Q: How does a binder grip a helical surface where greasy side chains lie among polar and charged ones? The target is a TetR-like C-terminal domain-containing protein from Bacillales, and the binder is a nanobody.

Target: MRSIEEELIEKMMSTINISGEENILNELLKLILINKDLCKIIFNEKNSSHVLNTVLNSAHDITIAEIRRKLPNANETHLEYFFTYSTGGIIKVIRKWINDDMNIPTEEVVQILESMNVMSSQ

Starting binder: QVQLQESGGGLEQPGGSLRLSCATSGVSDYVNALGWYRQAPGKQRELVATFYGDRITYYADFVEGRFTISRDNAKNTVYLQMNGLRPEDTAVYYCHARQFDYRDNSHYNYWGQGTQVTVSS

Folding the sequences together gives this model.
């Protein structure tokens, strides 16, 4: 019998759509917003949830490919450290957004996260 | 015990087509990515196309719409349809599966033996 968290992970992974105009992160935020009551319970600051950790780490290869596009001269060790940094930051920003009652649109959350990554890559 | 077995490589002319197959066994429900990498001589292995979860597909920019990844879960097989082949597509193509176990934060990578694709110039 799967737990509620395992079912949510499977739903997020199977319904996320990657297109030229949208990325994995924006689709994840949309799924969180559609399921906001459940996500507020799962992702509160006292309930350490592995859902986001599992979903983001499952996209490791795609994320590394995107980081390499921004950092074409980075070696594998640097890409892995940047992945670790980026996923950790993304998880904490999403938790804040949820704790703030999702008070800004998903597109704005993505823009904020992307602006921070551009500043880091410079 | 995870096993990945590629087939379908070969020699083609520019503009030609090949279909790669990867038979999978022992792949658990926890496989998070299943797809294809390639490695040309003297270069690092690079992602070509992969499934993320069940349905989301990702293609590297160099694919430029020429390749299509698909899967048949009843046959435990993932495919790479390669059209519009170019000499720069010459490489060994590897089937790859990746798992992430949240309980110990471990990544597990599984690789096939590779299949050679050669596109004449």
């Amino acid at each position: 019998m799967r737990s509620i968290e395992e079912e949510l992970i499977e739903k997020m992974m199977s319904t996320i759509n990657i297109s030229g105009e949208e990325n994995i992160l924006n689709e994840l935020l949309k799924l969180i917003l559609i399921n906001k009551d459940l996500c507020k319970i799962i992702f509160n600051e006292k309930n350490s949830s592995h859902v986001l950790n599992t979903v983001l780490n499952s996209a490791h290869d795609i994320t590394i490919a995107e980081i390499r596009r921004k950092l074409p001269n980075a070696n594998e060790t640097h890409l892995e450290y940047f992945f670790t940094y980026s996923t950790g930051g993304i998880i904490k920003v999403i938790r804040k957004w949820i704790n703030d009652d999702m008070n800004i649109p998903t597109e704005e959350v993505v823009q904020i996260l992307e602006s921070m990554n551009v500043m880091s890559s410079q | 015990q995870v096993q990945l077995q590629e087939s379908g490589g070969g020699l083609e002319q520019p503009g030609g087509s090949l279909r790669l197959s990867c038979a999978t066994s022992g792949v658990s429900d926890y496989v998070n990515a299943l797809g294809w990498y390639r490695q040309a001589p003297g270069k690092q292995r690079e992602l070509v196309a992969t499934f993320y979860g069940d349905r989301i597909t990702y293609y590297a920019d160099f694919v430029e719409g020429r390749f299509t990844i698909s899967r048949d879960n009843a046959k435990n097989t993932v495919y790479l349809q390669m059209n519009g082949l170019r000499p720069e597509d010459t490489a060994v193509y590897y089937c790859h599966a990746r798992q992430f176990d949240y309980r110990d934060n471990s990544h597990y990578n599984y690789w096939g033996q590779g299949t050679q694709v050669t596109v004449s110039s």

A: It must cover nonpolar patches while giving buried polar groups new partners. At the start, binder CDR2 lies against target I62 and nearby nonpolar residues, CDR3 runs along target H50, N53, N57 and H60, and binder Y37, H96 and R98 converge on target D61. Numbering is sequential along each chain. All structures and outcomes here are computed, not measured.

Q: With that as the working design, what do A33F and R98K do to binding?

A: Predicted binding falls sharply, and the variant has no reliable placement. Binder R98 normally forms a salt bridge with target D61 and hydrogen-bonds to target H60. Lysine keeps the charge but lacks arginine's flat, multi-donor tip. Phenylalanine may also crowd the spot where binder A33 grazes target S58 and D61.

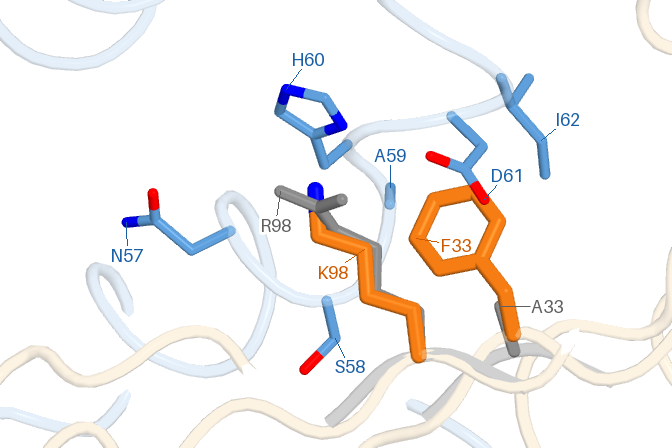
R98K and A33F overlaid on the earlier pose near target H60 and D61, with old side chains gray, new ones orange and target residues blue. Each close-up shows one of several predicted models, with close polar atoms joined by dashes; the text follows the consensus of the predictions, so the two can differ.

Q: Would F100W with Y102W be preferred over the working design?

A: No, the working design is predicted to bind far better. In its CDR3, F100 rests on target N53, T54 and N57, and Y102 on target H50. Two larger rings may not fit there, though the variant's position is too uncertain to tell.

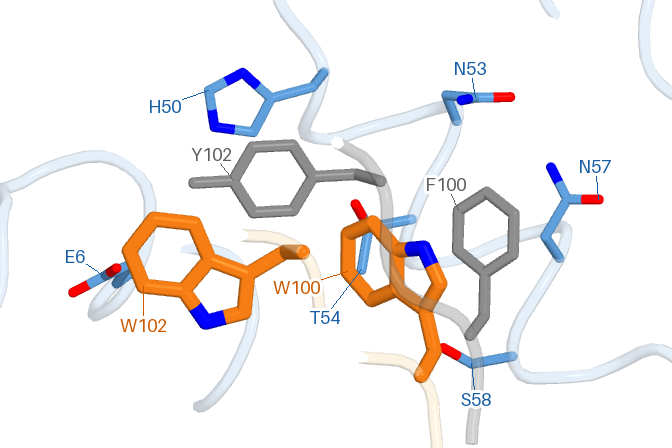
F100W and Y102W superimposed on the earlier pose, beside target H50, N53, T54 and N57.

Q: True or false: with Y52R, Y58I and F100I, the binder holds the target less well.

A: True, much less well in the model, with no settled pose. Binder Y52 lies on target I24, S58, A59 and I62, mostly nonpolar company that probably suits a charge poorly. The rings of binder Y58, on target I62 and A65, and binder F100 also go, so blame cannot be assigned.

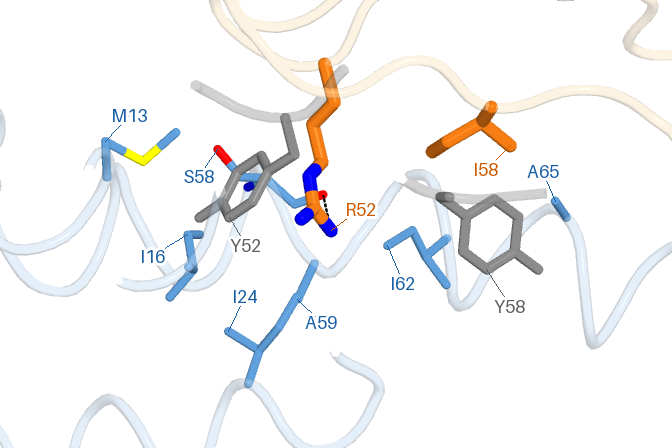
Y52R and Y58I near target I24, A59, I62 and A65.

Q: Suppose R98V and F100S go in. What happens?

A: Expected binding drops steeply, and no convincing complex forms. Valine cannot reproduce binder R98's salt bridge to target D61, and serine offers little of the surface that binder F100 lays over target N53, T54 and N57.

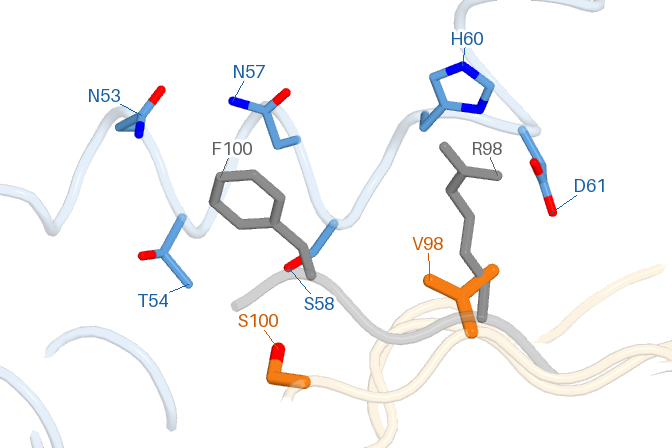
R98V and F100S placed on the earlier pose, with target N53, T54, N57, H60 and D61.

Q: Do T50L, T57L and F100L hurt binding?

A: Yes, badly, according to the prediction. Binder T50 sits against target I62, while binder T57 only brushes target I18. Leucine might be too bulky at 50 or a poor substitute for the ring at 100, but without a dependable pose the cause stays open.

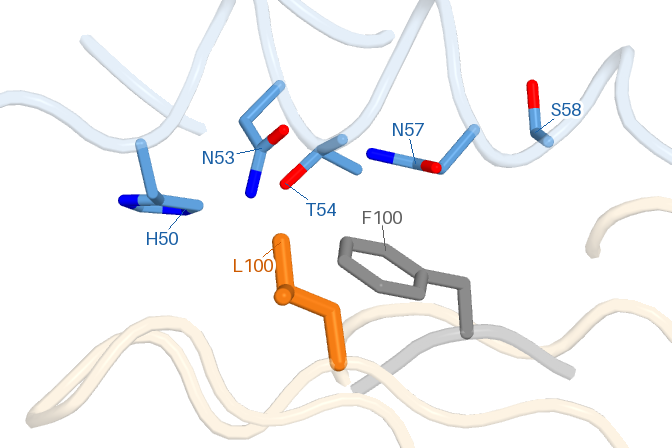
F100L beside target N53, T54 and N57.

Q: What is the impact of A33V, Y52D and Y58N?

A: Computed binding is far weaker, and the binder's placement is uncertain. Both CDR2 tyrosines that cover target I62 become small and polar, which plausibly strips away packing and puts a charge in greasy surroundings. Valine also adds bulk near target S58 and D61.

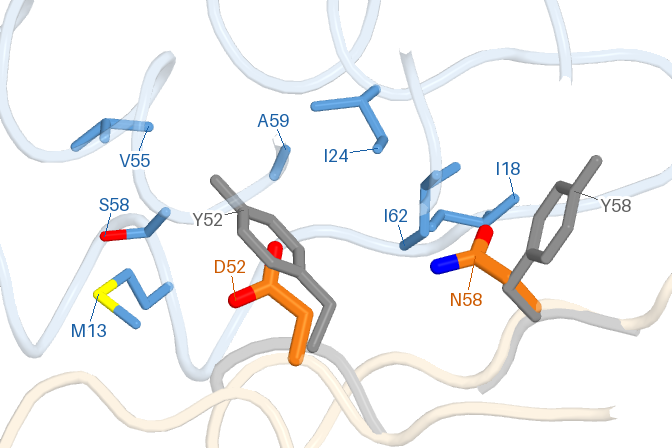
Y52D and Y58N mapped onto the earlier pose, near target I24, V55, A59 and I62.

Q: Would a variant with N32K and Y52L be preferred?

A: Yes, it is predicted to bind better and becomes the working design. Binder L52 gives up tyrosine's hydrogen bond to the target V55 backbone and nestles against target M13 and I62. In CDR1, K32 still touches target S58 but loses asparagine's hydrogen bond to it and its contact with target M13. A better nonpolar fit may outweigh those losses, though neither change appears alone.

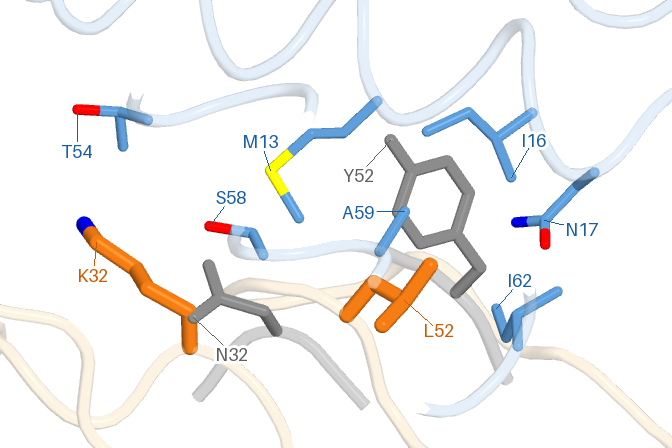
N32K and Y52L among target M13, S58 and I62.

Q: True or false: T50A with R98W weakens binding.

A: True, and the predicted loss is large, with no trustworthy pose. Tryptophan has no positive charge to replace binder R98's pairing with target D61, and alanine trims the side chain that meets target I62.

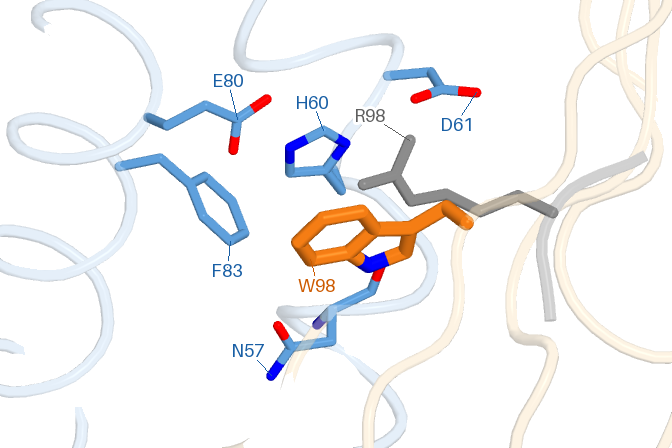
R98W near target N57, H60 and D61.

Q: What happens with K32T, L52D and F100N?

A: Modelled binding declines sharply, leaving no clear docking position. Aspartate puts a charge where binder L52 meets target M13 and I62, probably a costly place to shed water. Binder K32's contact with target S58 and binder F100's with target N57 are altered too.

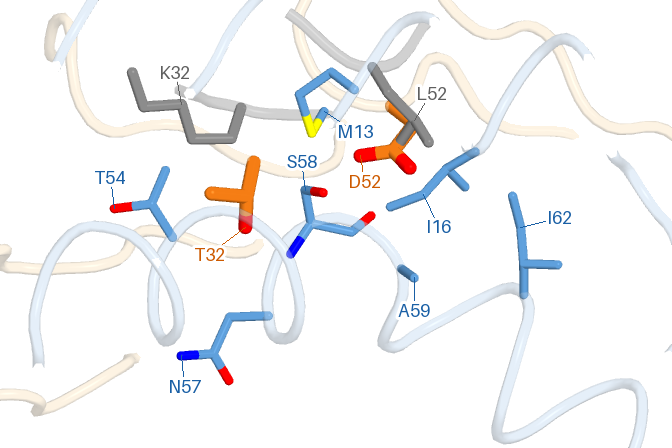
K32T and L52D with target M13, S58 and I62.

Q: Do L52Y, D54G and H107Q hurt?

A: Yes, predicted binding is much worse, and the pose is unresolved. Glycine removes binder D54's likely repulsion with target E10, but may loosen CDR2. Meanwhile tyrosine returns at 52, and glutamine replaces binder H107, which hydrogen-bonds to target N57 and leans on target H60. The contacts single out no cause.

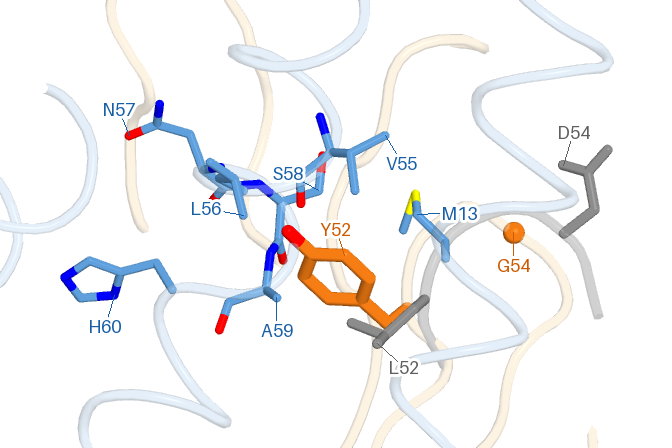
L52Y and D54G set onto the earlier pose, near target M13, S58 and A59.

Q: How do D29R, L52Y and H107Q affect binding?

A: It is expected to weaken greatly, again without a credible pose. Binder D29, in CDR1, has no lasting target contact. The changes shared with the previous variant disturb the binder's contacts with target M13, I62, N57 and H60, making them natural suspects.

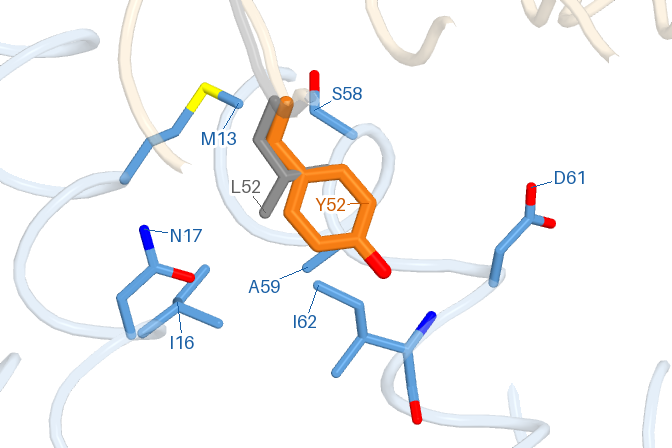
L52Y overlaid on the earlier pose, beside target M13 and I62.

Q: Would F100D with Y102F engage the target better?

A: No, the model strongly prefers the working design and cannot place this variant reliably. Binder Y102, on target H50, loses only its hydroxyl. The more drastic change is at binder 100, where a carboxylate replaces a ring resting on uncharged target N53, T54 and N57.

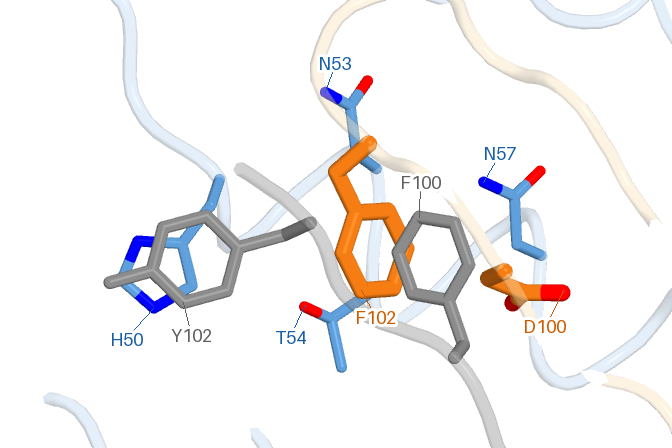
F100D and Y102F alongside target H50, N53, T54 and N57.

Q: True or false: D54K with Y58W makes the binder worse.

A: False; predicted binding improves, and both changes carry forward. Binder K54 turns a like-charge encounter with target E10 into a salt bridge. Binder W58 keeps tyrosine's contact with target I62 and hydrogen bond to target E66, while spreading over target A65 and E66. Binder Y30 also gains a hydrogen bond to target E6. Charge matching and broader packing could both contribute.

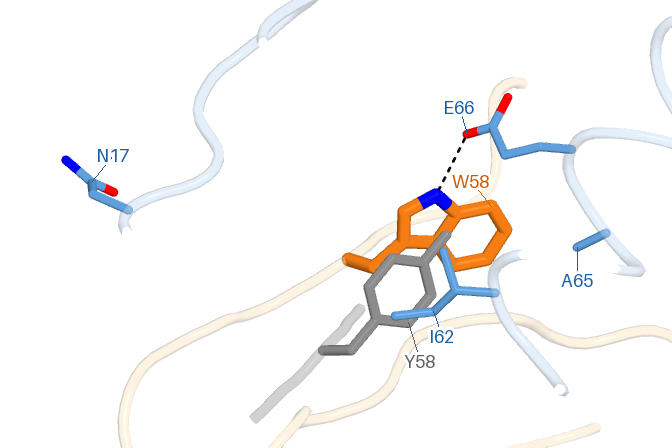
Y58W against target I62, A65 and E66.

Q: Suppose L52Y, T57I and H107N come next. What happens?

A: Predicted binding stays about level, so the working design stands. Binder Y52 keeps target M13 and I62, leaves S58 and A59, and hydrogen-bonds to the target backbone at M13 and N17. Binder I57 only skims target N17, while binder I56 moves from target I16 to M13, S14 and N17. Binder N107 loses histidine's hydrogen bond to target N57 and contact with target H60; hydrogen bonds from binder Y30 and R55 also go. Gains and losses may cancel, so neither leucine at 52 nor histidine at 107 looks indispensable.

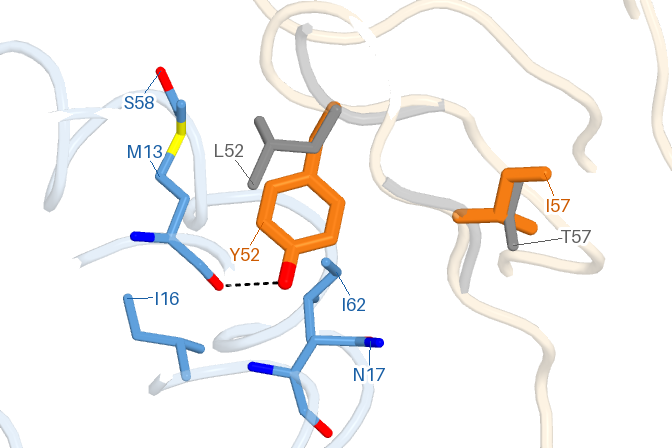
L52Y and T57I near target M13, N17 and I62, with the old binder laid onto the new pose.

Q: Do R98F and Y102G hurt binding?

A: Yes, the computed loss is severe, with no well-defined complex. Phenylalanine cannot supply binder R98's polar bonds to target H60 and D61. Glycine removes the ring on target H50 and may make CDR3 floppier.

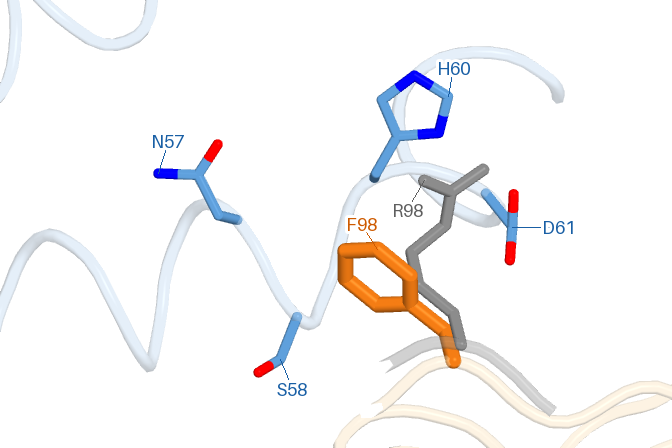
R98F positioned on the earlier pose, near target H60 and D61.

Q: What is the impact of F100I, Y102N and N105W?

A: Predicted binding strengthens, making this the working design. Binder I100 keeps only target N57, and binder N102 hardly reaches target H50. But where binder N105 just grazed target N53, W105 covers target H50, N53 and T54, apparently taking over from the two lost rings. That may explain why F100I is accommodated here, though it belonged to a much weaker variant earlier. The pose also shifts: binder R55 pairs with target E10 while nearing the like-charged target R2, and binder I56 meets target M13. Binder Y30, T50 and L52 lose their contacts with target E6, I62 and S58, respectively.

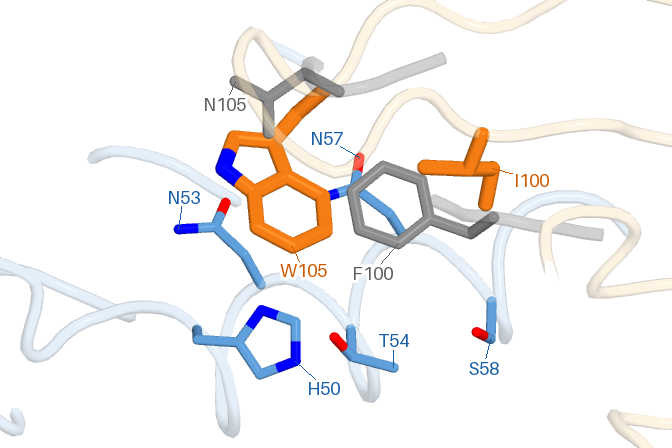
F100I and N105W along target H50, N53, T54 and N57.

Q: Would I56L with H107Q be preferred?

A: No, the working design is predicted to bind far better and is kept. Binder I56 fits against target M13, S14 and N17, whereas leucine, branching farther out, meets target I18 instead. Binder Q107 retains the hydrogen bond to target N57 but loses target H60, and binder W105 leaves target T54. Lost packing is a plausible cause, though the two changes cannot be separated.

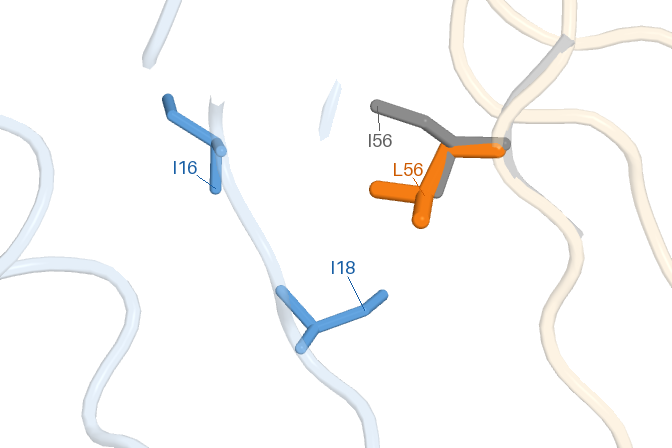
I56L near target I16 and I18, with the old binder superimposed on the new pose.

Q: Which design is best overall?

A: The one carrying N32K, Y52L, D54K, Y58W, F100I, Y102N and N105W. It is predicted to bind far better than the start, with a confidently modelled interface.

Final binder: QVQLQESGGGLEQPGGSLRLSCATSGVSDYVKALGWYRQAPGKQRELVATFLGKRITWYADFVEGRFTISRDNAKNTVYLQMNGLRPEDTAVYYCHARQIDNRDWSHYNYWGQGTQVTVSS

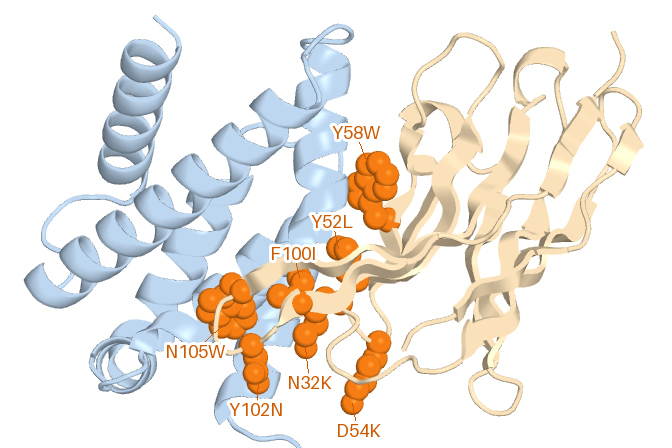
The final complex, with the target pale blue, the binder pale orange and side chains that differ from the start as orange spheres.

Q: What does this target want from a binder?

A: The predictions favor arginine at binder 98, engaging target H60 and D61, with binder Y37 also hydrogen-bonding to D61. Every variant replacing that arginine fares far worse, although each includes another change.

They favor nonpolar cover for target M13 and I62, supplied by binder L47, L52, I56 and W58, and positive charge near target E10, whose final partner is binder R55. Along target H50, N53 and T54 they favor an aromatic face, from either binder F100 and Y102 or binder W105. Binder I100 and H107 cover target N57.

The changes to avoid, judging from combinations only, are a charge at binder 52, extra bulk at 33, glutamine at 107, and small polar residues at 100 with no other ring to take its place.